# An antibody Fv against a halobacterial MarR family regulator

The target was a MarR family transcriptional regulator from Halobacteria, possibly a single domain of it.

Target sequence: MFSDEPRSLPDWIERGYEILSSEIMEGGHGEGLPRDSARDTLIGHEDFPDNPDDAEYAIDQLLNSGWLYEVAGKLRITTPEE

Starting Fv, with each chain numbered sequentially: VH: QVQLQHSGGGLEQPGGSLRISCAASGFTFSKYPMSWVRQAPGKGLQWVSTIRPDGSPTHYADSVRGRFTVSRDTSKNMVYLQMNSLRVEDTALYYCVKEKGKSSFWGQGTLVTVSS VL: DIQMTQSPATLSVSPGETVTLSCRASQSISKYVAWYRHKAGQAPMILVSGGSKLASGAPARFSGSGYGTEFTLTITSLQSEDFAVYYCLQYDSYPYTFGQGTKVEVK

A model of the two together, with the target as the first chain:
């Protein structure tokens, strides 16, 4: 939806996107969410695997797929064109 | 409720092969990483391998890398450990483990014995 | 590989006592340690993860502490089911590694 690919990511990674999107939107992260904070947010959520390697893998997949982007170590939601 | 049902253990000779299996139920299998952990007689726990929910990438302890292959079949809710080039030191009780989301659950284990 | 060293190797105590088990990592693992209780003939049971988060279903008498390289598990008022072997596990980075275990036995 926010990239040129259909929703092809595994469900557990899409759940990671939902969790991070909620934190970015509601947490007052005007310049984006620091990568370490994003990892901790995922690990702390009951609907996500709680080890750092899976959190980092999911963040990498979201970045590589264009669902998120990174500026100066901070994650931001890719905004679709209106 | 979470259940992890083991099968496929037994006796093999050094250099042989064996596949052990774990059938998962009571949770959304596709959501969680799965691991194998083993305990040799009189020894402590050793992590063996982990497979992510989407099946890749896989990770292995140094002592089994190149000899063991972990895989999963989401359509059957199964986790497998293919053990090749078996050694006497691979003799152990092998546990299938649902990795931590909210909690971790361990199966009852299956015994693999490697002896001449 | 990250080595996890547990101490003591064996602890002889009476029911109702409070004990503290230790686990040391060979390099910083942040908070990414888990503690397990392993009773003979049963599958291991997770007690604590993330250094200090009590696992779902684990008794409240268990508490974890530590960050970096030094970690402890405290058991208040030992019960009969607590006489078992305890393992720490680092899950900061692959390969994941267990400590060698601490056996808690009745005095």
């Amino acid at each position: 939806m926010f990239s040129d690919e259909p929703r092809s990511l595994p469900d557990w990674i899409e759940r990671g996107y939902e969790i991070l999107s909620s934190e970015i939107m509601e947490g007052g992260h005007g310049e984006g969410l620091p990568r370490d904070s994003a990892r901790d947010t995922l690990i702390g959520h009951e609907d996500f695997p709680d080890n750092p390697d899976d959190a980092e893998y999911a963040i990498d997949q979201l970045l590589n797929s264009g669902w998120l982007y990174e500026v100066a170590g901070k994650l931001r939601i890719t905004t679709p064109e209106e | 409720q979470v259940q992890l049902q083991h099968s496929g253990g037994g006796l093999e000779q050094p250099g042989g092969s064996l596949r052990i299996s774990c059938a998962a139920s009571g949770f959304t299998f596709s959501k969680y990483p799965m691991s194998w952990v083993r305990q040799a007689p009189g020894k402590g726990l050793q992590w063996v391998s982990t497979i992510r929910p989407d099946g890749s990438p896989t990770h292995y302890a140094d002592s089994v890398r190149g000899r063991f292959t972990v895989s999963r079949d989401t359509s059957k809710n199964m986790v497998y450990l293919q053990m090749n080039s078996l050694r006497v030191e691979d003799t152990a009780l092998y546990y299938c483990v649902k990795e931590k989301g909210k909690s971790s659950f361990w199966g009852q284990g299956t015994l693999v014995t490697v002896s001449s | 590989d990250i080595q996890m060293t547990q101490s003591p190797a064996t602890l002889s105590v009476s029911p109702g006592e409070t004990v503290t088990l230790s686990c040391r990592a060979s390099q910083s693992i942040s908070k990414y340690v888990a503690w397990y209780r392993h009773k003979a003939g049963q599958a291991p049971m997770i007690l604590v993860s993330g250094g200090s988060k009590l696992a779902s279903g684990a008794p409240a008498r268990f508490s974890g502490s530590g960050y970096g390289t030094e970690f402890t598990l405290t058991i208040t008022s030992l019960q009969s089911e607590d006489f078992a072997v305890y393992y720490c596990l680092q899950y900061d980075s692959y390969p994941y590694t267990f400590g060698q275990g601490t056996k808690v036995e009745v005095k």

All the structures and effects on binding that follow came from computation, and none from measurement.

## CDR-H1 and CDR-L1

Round 1 made two substitutions, VH K31N + VL Y32F, and the pair came out ahead of the starting design in the prediction. In CDR-H1, VH Lys31 had formed a salt bridge with the target's Asp47, whereas the neutral asparagine made a hydrogen bond to the target's Arg15. In CDR-L1, VL Phe32 lay against the target's Ile43 and Pro52 just as the tyrosine had, so that nonpolar patch seemed to need no hydroxyl. We could not assign the gain to either substitution. Both were carried forward, and this design became the reference, the best so far against which the next variant was judged.

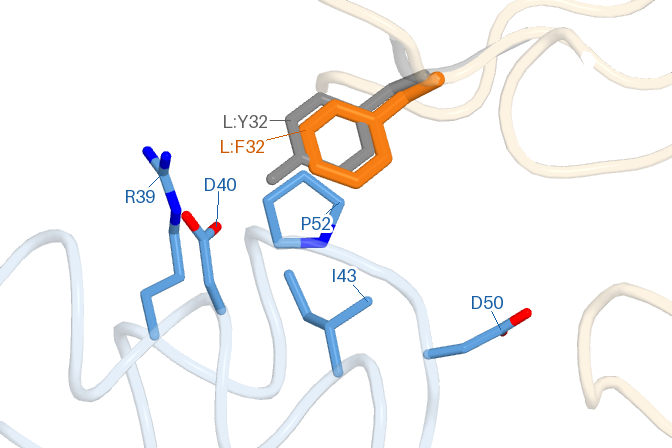
VL Y32F is shown near the target's Ile43, Asp50 and Pro52, with the old side chain in gray, the new one in orange and target residues in blue. Each close-up shows one of several predicted models, with close polar atoms joined by dashes; some don't hold up in repeat predictions, and the text doesn't count them.

Round 2 tried VH N31D, which gave a poorer predicted binder. The asparagine's hydrogen bond to the target's Arg15 disappeared, and the aspartate sat close to the target's Asp11. The two side chains are almost the same shape, so the likely cost, in this pose, was exchanging a hydrogen bond for a meeting of negative charges. VH Asn31 stayed.

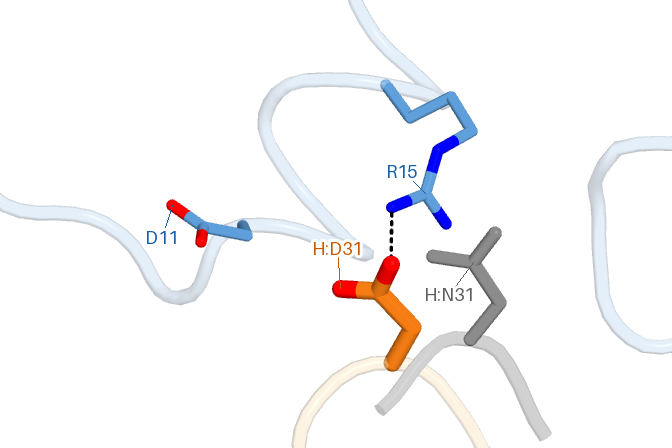
VH N31D is shown with the target's Asp11 and Arg15.

In round 3, VL F32E scored below the reference in the prediction. The phenylalanine had covered both Ile43 and Pro52 of the target, but glutamate kept only Pro52. A flat ring can shield nonpolar side chains from water, while a carboxylate prefers to stay solvated. That difference probably explained the result, and we kept the ring.

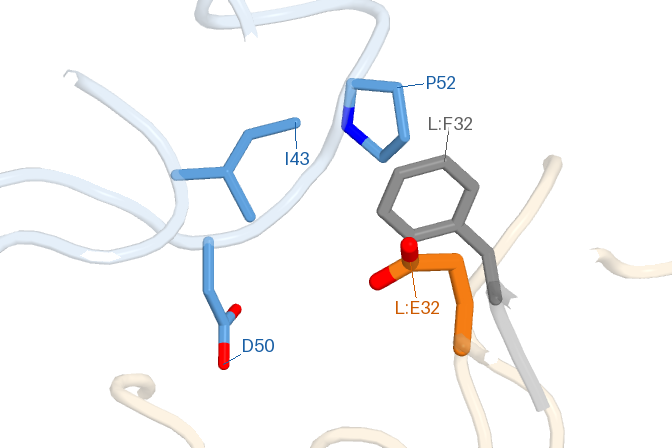
VL F32E is shown beside the target's Ile43, Asp50 and Pro52.

## CDR-H2 and the neighbouring loops

With VH P57T, round 4 produced a better predicted binder. VH Pro57 had rested on the target's Tyr57, yet the threonine had no consistent partner, so its own contacts did not explain the gain. Nearby, VH Arg52 acquired a salt bridge with the target's Asp53, giving up a hydrogen bond to that residue's backbone and its packing against the target's Trp12 and Asp54. VL Tyr91 also reached the target's Pro52. Proline restricts the backbone, and removing it may have let CDR-H2 settle differently. This design became the reference.

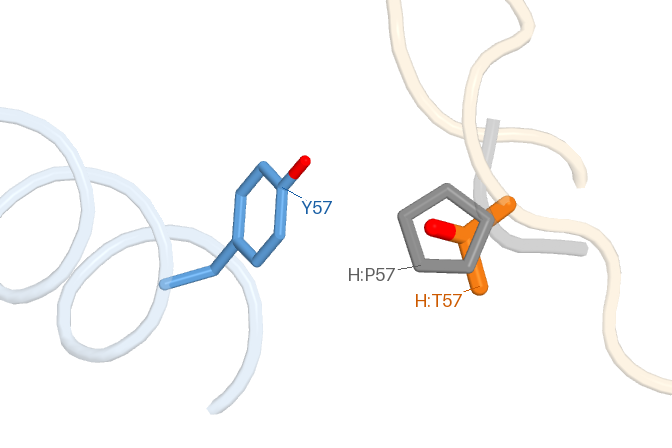
VH P57T is shown next to the target's Tyr57.

Round 5 combined VH S30L + D54I + K100S and came out far behind in the prediction. The variant could not be placed reliably on the target, so we could only examine what had been removed. VH Ser30 had merely grazed the target's Trp12. VH Asp54 had hydrogen-bonded to that tryptophan and packed against it and Pro10. VH Lys100, in CDR-H3, had bonded to the target's backbone at Ile43, His45 and Phe48 while lying along Glu46, Phe48 and Asp50. Serine is too short to replace such a lysine, which made that loss a plausible cause, though it was not isolated.

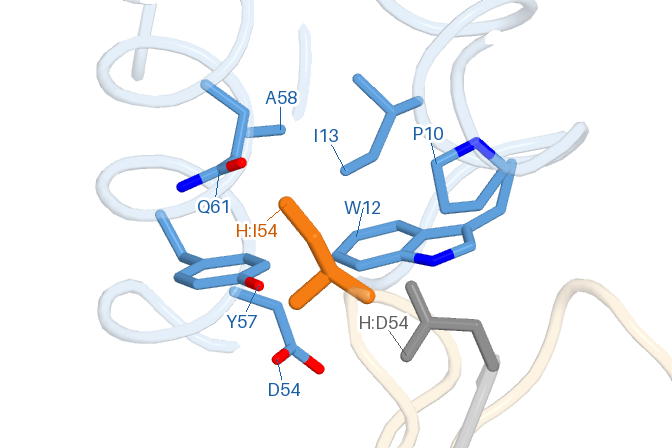
VH D54I is shown with the variant laid onto the reference pose, near the target's Pro10, Trp12 and Tyr57.

VH S56F, in round 6, was a much poorer predicted binder. VH Ser56 had made a hydrogen bond to the target's Tyr57, and with phenylalanine there the model found no dependable pose. The ring could not supply that side-chain bond and may have been too bulky for this part of CDR-H2. The serine was retained.

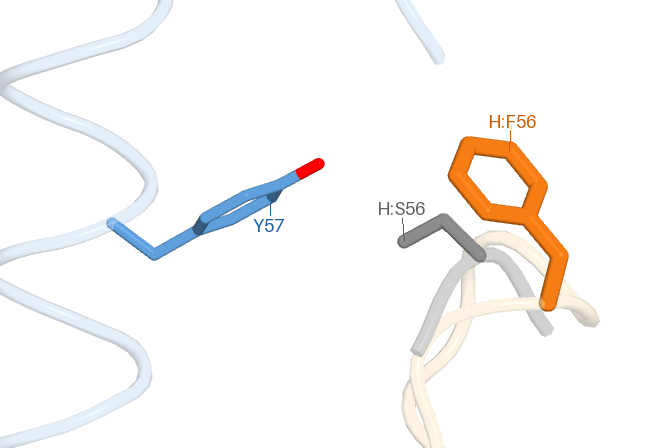
VH S56F is shown with the variant laid onto the reference pose, beside the target's Tyr57.

Round 7 paired VH P33A + VL Y94R, and the prediction put it far below the reference. VH Pro33 had lain against the target's Pro49, and VL Tyr94, in CDR-L3, against the target's Asp53. Again the pose was too uncertain to read new contacts from. Alanine offers less surface and less rigidity than proline, while arginine could in principle suit an aspartate, but the round could not separate their effects. Neither was kept.

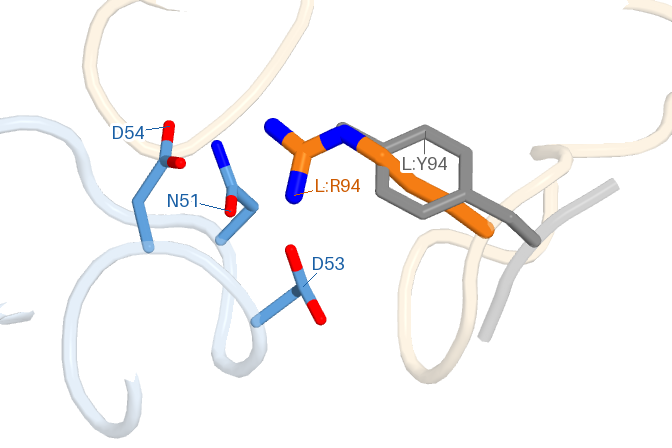
VL Y94R is shown with the variant laid onto the reference pose, near the target's Asn51, Asp53 and Asp54.

Round 8 tested VH R52Y alone, and it came out about level with the reference in the prediction. The arginine had formed salt bridges with the target's Asp53 and Asp54 and leaned on its Tyr57. Tyrosine instead hydrogen-bonded to Asp54 and packed against both Asp54 and Tyr57, and the Fv moved on the target. VH Asn31 and VH Pro53 now met the target's Pro10, and the backbone of VH Asn31 bonded to the target's Trp12. In exchange, VH Tyr32, Pro33 and Pro53 let go of the target's Glu46, Pro49 and Trp12, respectively. The two arrangements appeared to be of similar worth, and the reference stood.

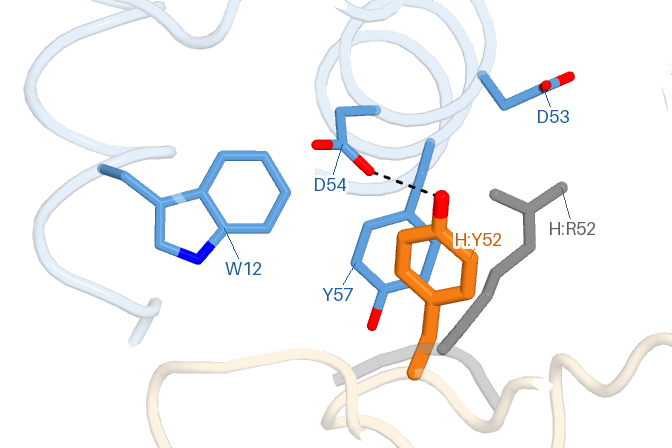
VH R52Y is shown with the old binder laid onto the new pose, among the target's Trp12, Asp53, Asp54 and Tyr57.

## The VL aromatics over Pro52

In round 9, VL F32H + Y91R fell far behind in the prediction. VL His32 kept the target's Pro52 but lost Ile43, as glutamate had. VL Arg91 formed a salt bridge with the target's Asp50, at the price of the tyrosine's packing on Asn51 and Pro52. Some contacts appeared elsewhere, but VH Lys100 lost its bonds to the target's backbone at His45 and Phe48, and VH Tyr32 lost its bond at Glu46. The new charge pair apparently could not make up for all this, and both substitutions were dropped.

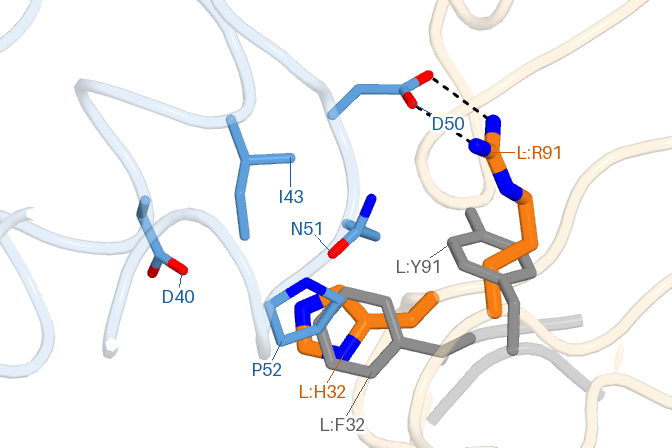
VL Y91R and VL F32H are shown around the target's Ile43, Asp50, Asn51 and Pro52.

## The loops facing Trp12 and the Asp53 helix

Round 10 introduced VH Y32F + D54G, which left predicted binding roughly unchanged. Without its hydroxyl, VH residue 32 no longer bonded to the backbone of the target's Glu46 and lay against Asp47 instead. VH Gly54 only brushed the target's Trp12, where the aspartate had both packed and hydrogen-bonded, but the backbone of VH Pro53 picked up a bond to that tryptophan. These replacements may have offset the losses. The reference was not changed.

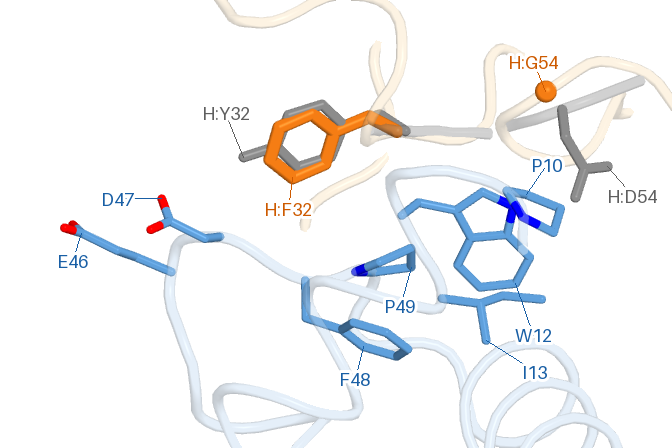
VH Y32F and VH D54G are shown with the target's Pro10, Trp12, Glu46 and Asp47.

Round 11 brought together VH N31D + VH R52Y + VL Y94R, and the combination scored above the reference in the prediction. The pose shifted, with VH again releasing the target's Glu46 and Pro49. As in round 8, VH Tyr52 bonded to the target's Asp54 and packed on Asp54 and Tyr57. VH Asn31 had been making only glancing contacts, whereas VH Asp31 rested on the target's Pro10 and bonded through its backbone to Trp12, although it was still near the like charge of Asp11. VL Arg94 kept the tyrosine's packing on the target's Asp53 and added a salt bridge. VH Pro53 and VH Asp54 also closed in on the target's Tyr57.

None of these substitutions had helped before: VH N31D had scored lower alone, VH R52Y had been neutral, and VL Y94R had belonged to a pair that fell far behind. One reading was that the tyrosine favored a pose that accommodated the aspartate, while VL Arg94 took over the charge pairing that VH Arg52 had given up. The credit belonged to the set, and all three entered the new reference.

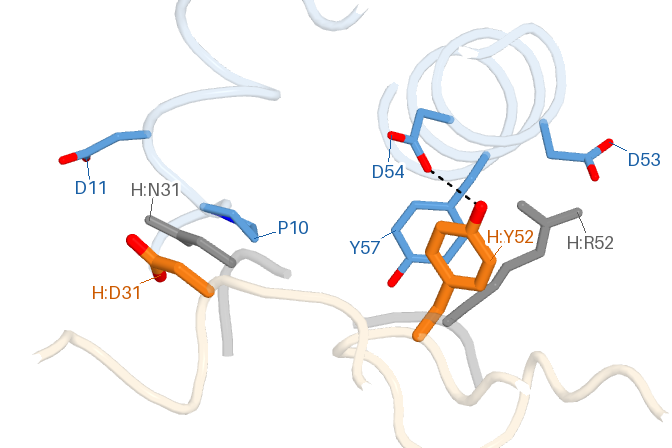
VH R52Y and VH N31D are shown with the old binder laid onto the new pose, near the target's Pro10, Asp11, Asp53, Asp54 and Tyr57.

Round 12, VH Y52N + G101W, yielded a far poorer predicted binder. VH Asn52 scarcely reached the target's Asp54 and Tyr57, which the tyrosine had held. In CDR-H3, where glycine had just skimmed the target's Pro49, VH Trp101 packed on its Asp50 and Asn51 and made a backbone hydrogen bond to Asp50. The Fv moved, regaining some older contacts but pulling VH Asp31 away from the target's Pro10 and Trp12. Either the shortened side chain or the added bulk could have unseated it, and neither was carried forward.

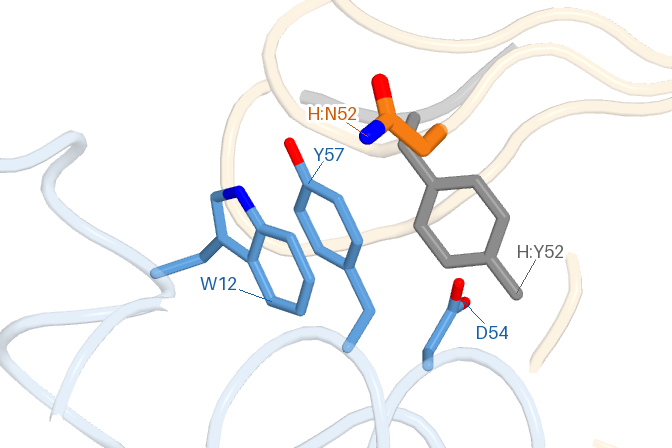
VH Y52N is shown with the old binder laid onto the new pose, beside the target's Trp12, Asp54 and Tyr57.

## The VL loops around Asp50, with their VH neighbours

Round 13 made the substitutions VL Y91F + R94K and came out behind in the prediction. VL Phe91 still covered the target's Asp50, Asn51 and Pro52 but lacked the tyrosine's hydrogen bond to Asp50. VL Lys94 preserved the salt bridge with the target's Asp53 but not the packing, perhaps because lysine lacks arginine's broad, flat end. VL Ser49 gained a bond to the target's Asp50 as VL Phe32 lost touch with it. Each substitution had shed a contact, and we could not tell which mattered more.

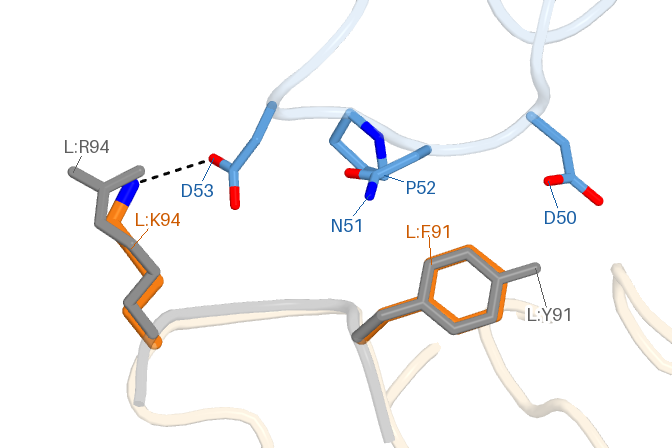
VL Y91F and VL R94K are shown along the target's Asp50, Asn51, Pro52 and Asp53.

VH T57P + VH S104D + VL F32Y, in round 14, scored far below the reference in the prediction. VH residue 57 packed on the target's Tyr57 as either threonine or proline, and VH residue 104 had no stable partner before or after. VL Tyr32 held the target's Ile43 and Pro52 but not Asp50. Elsewhere, VH Glu99 came close to the like charge of the target's Asp54, and VL Tyr96 lost its packing on the target's Asp53. These changes only partly explained so large a drop. The round had reversed two earlier substitutions and added an acid against an acidic target, and any of these might have contributed.

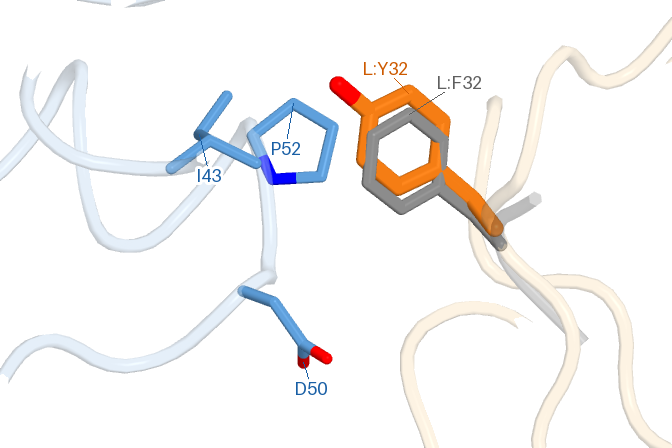
VL F32Y is shown with the target's Ile43, Asp50 and Pro52.

## VH residue 54 and its surroundings

Round 15 placed leucines at three sites, VH Y52L + VH D54L + VL K53L, and predicted binding was far poorer. No trustworthy pose emerged. In the reference, VH Tyr52 had bonded to the target's Asp54, while VH Asp54 had bonded to the target's Gln61 and, through its backbone, to Tyr57. VL Lys53, in CDR-L2, had only just reached the target's Asp50. Leucine side chains offer neither hydrogen bonds nor charge, so together they probably matched this polar surface badly.

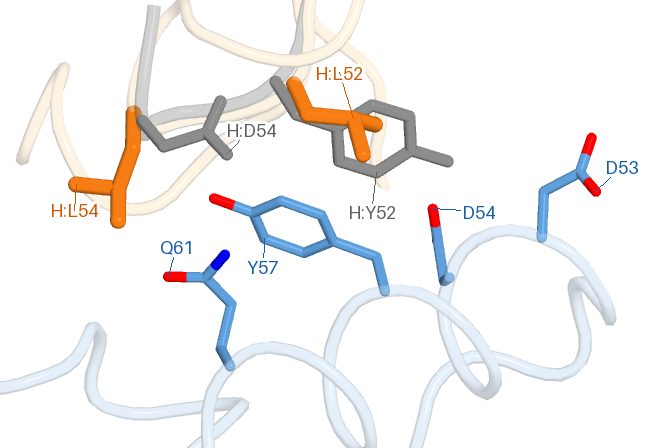
VH Y52L and VH D54L are shown with the variant laid onto the reference pose, near the target's Asp53, Asp54, Tyr57 and Gln61.

In round 16, VH D31Y + D54F came out far behind in the prediction. The Fv was displaced: VH Tyr31 lay on the target's Met25 instead of Pro10 and Trp12, and VH Phe54 grazed the target's Trp67 and Thr78 instead of holding Tyr57 and Gln61. VL also lost packing on the target's Asp50, Pro52 and Asp53. The like-charge contact with the target's Asp11 was gone, but the rings presumably did not fit where the small aspartates had sat. Both aspartates stayed.

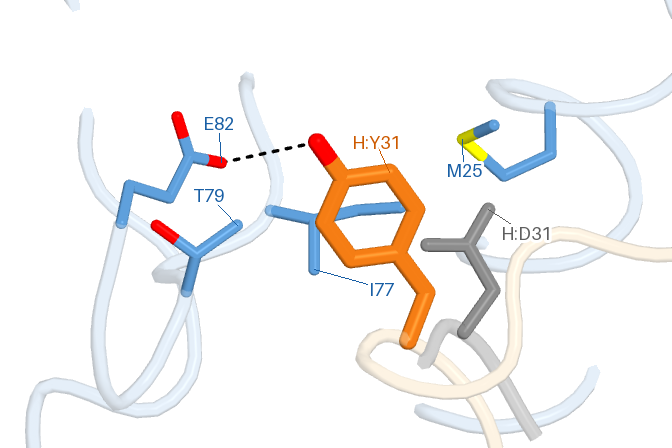
VH D31Y is shown with the old binder laid onto the new pose, near the target's Met25, Ile77 and Thr79.

## CDR-L3 at Asn51

Round 17 tried VL Y91I, which roughly tied with the reference in the prediction. Isoleucine touched only the target's Asn51, giving up the tyrosine's hydrogen bond to Asp50 and its packing on Asp50 and Pro52. The backbone of VL Gly50 also lost its bond to the target's Asp50, but VL Lys31 formed a salt bridge there, which may have compensated. The tyrosine's hydroxyl was therefore not indispensable. With no gain, VL Tyr91 remained.

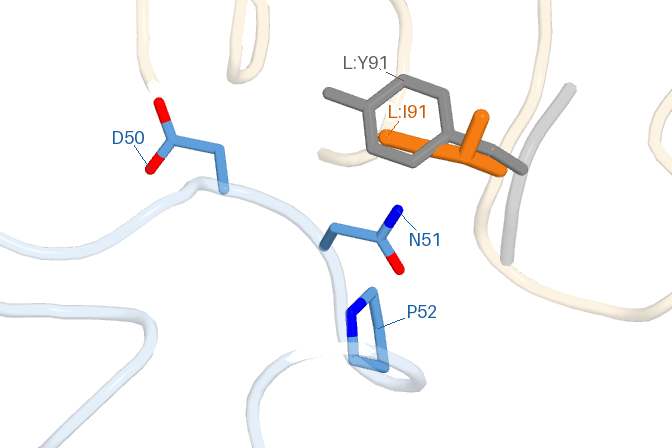
VL Y91I is shown beside the target's Asp50, Asn51 and Pro52.

## What the target wanted from a binder

The best design overall was that of round 11, a far better predicted binder than the start, with a confidently modelled interface. It carried VH K31D + R52Y + P57T and VL Y32F + Y94R.

Its sequence was: VH: QVQLQHSGGGLEQPGGSLRISCAASGFTFSDYPMSWVRQAPGKGLQWVSTIYPDGSTTHYADSVRGRFTVSRDTSKNMVYLQMNSLRVEDTALYYCVKEKGKSSFWGQGTLVTVSS VL: DIQMTQSPATLSVSPGETVTLSCRASQSISKFVAWYRHKAGQAPMILVSGGSKLASGAPARFSGSGYGTEFTLTITSLQSEDFAVYYCLQYDSRPYTFGQGTKVEVK

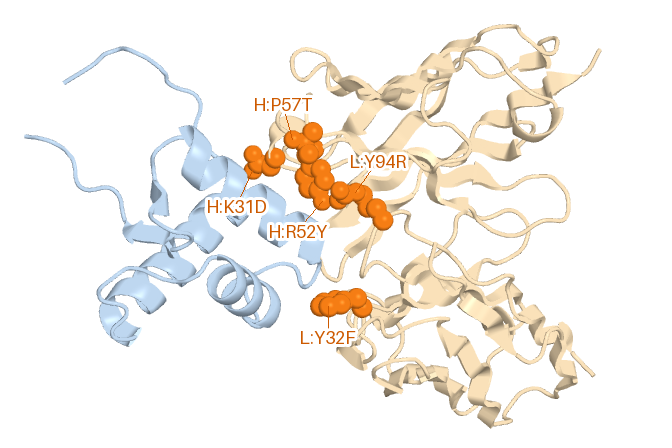
The whole final complex is shown with the target in pale blue, the binder in pale orange and the side chains that differ from the start as orange spheres.

On the VH side, the predictions favored a close fit around the target's Pro10, Trp12 and Tyr57. VH Tyr32 and Pro33 covered Trp12, and VH Pro53 spanned Pro10 and Tyr57. VH residue 52 did best with a long side chain able both to pack on the target's Tyr57 and to bond to its Asp54, as arginine and tyrosine did. Small polar residues suited VH positions 31, 54 and 56, although aspartate at 31 was favored only alongside VH Tyr52 and VL Arg94. Threonine was preferred to proline at VH 57.

On the VL side, the predictions favored a nonpolar ring at position 32 over the target's Ile43 and Pro52, and tyrosine or isoleucine at 91 against its Asn51. In the shifted pose, VL Arg94 supplied charge and packing at the target's Asp53, supported by a hydrogen bond from VL Tyr96.

The predictions argued against glutamate at VL 32 and phenylalanine at VH 56. Variants with a large hydrophobic residue at VH 54 all fell far behind, as did those with asparagine or leucine at VH 52, though always in the company of other substitutions. Even on this acidic target, a new salt bridge was no guarantee of better predicted binding, and the design that came out ahead combined charge pairing with packing that fitted its pose.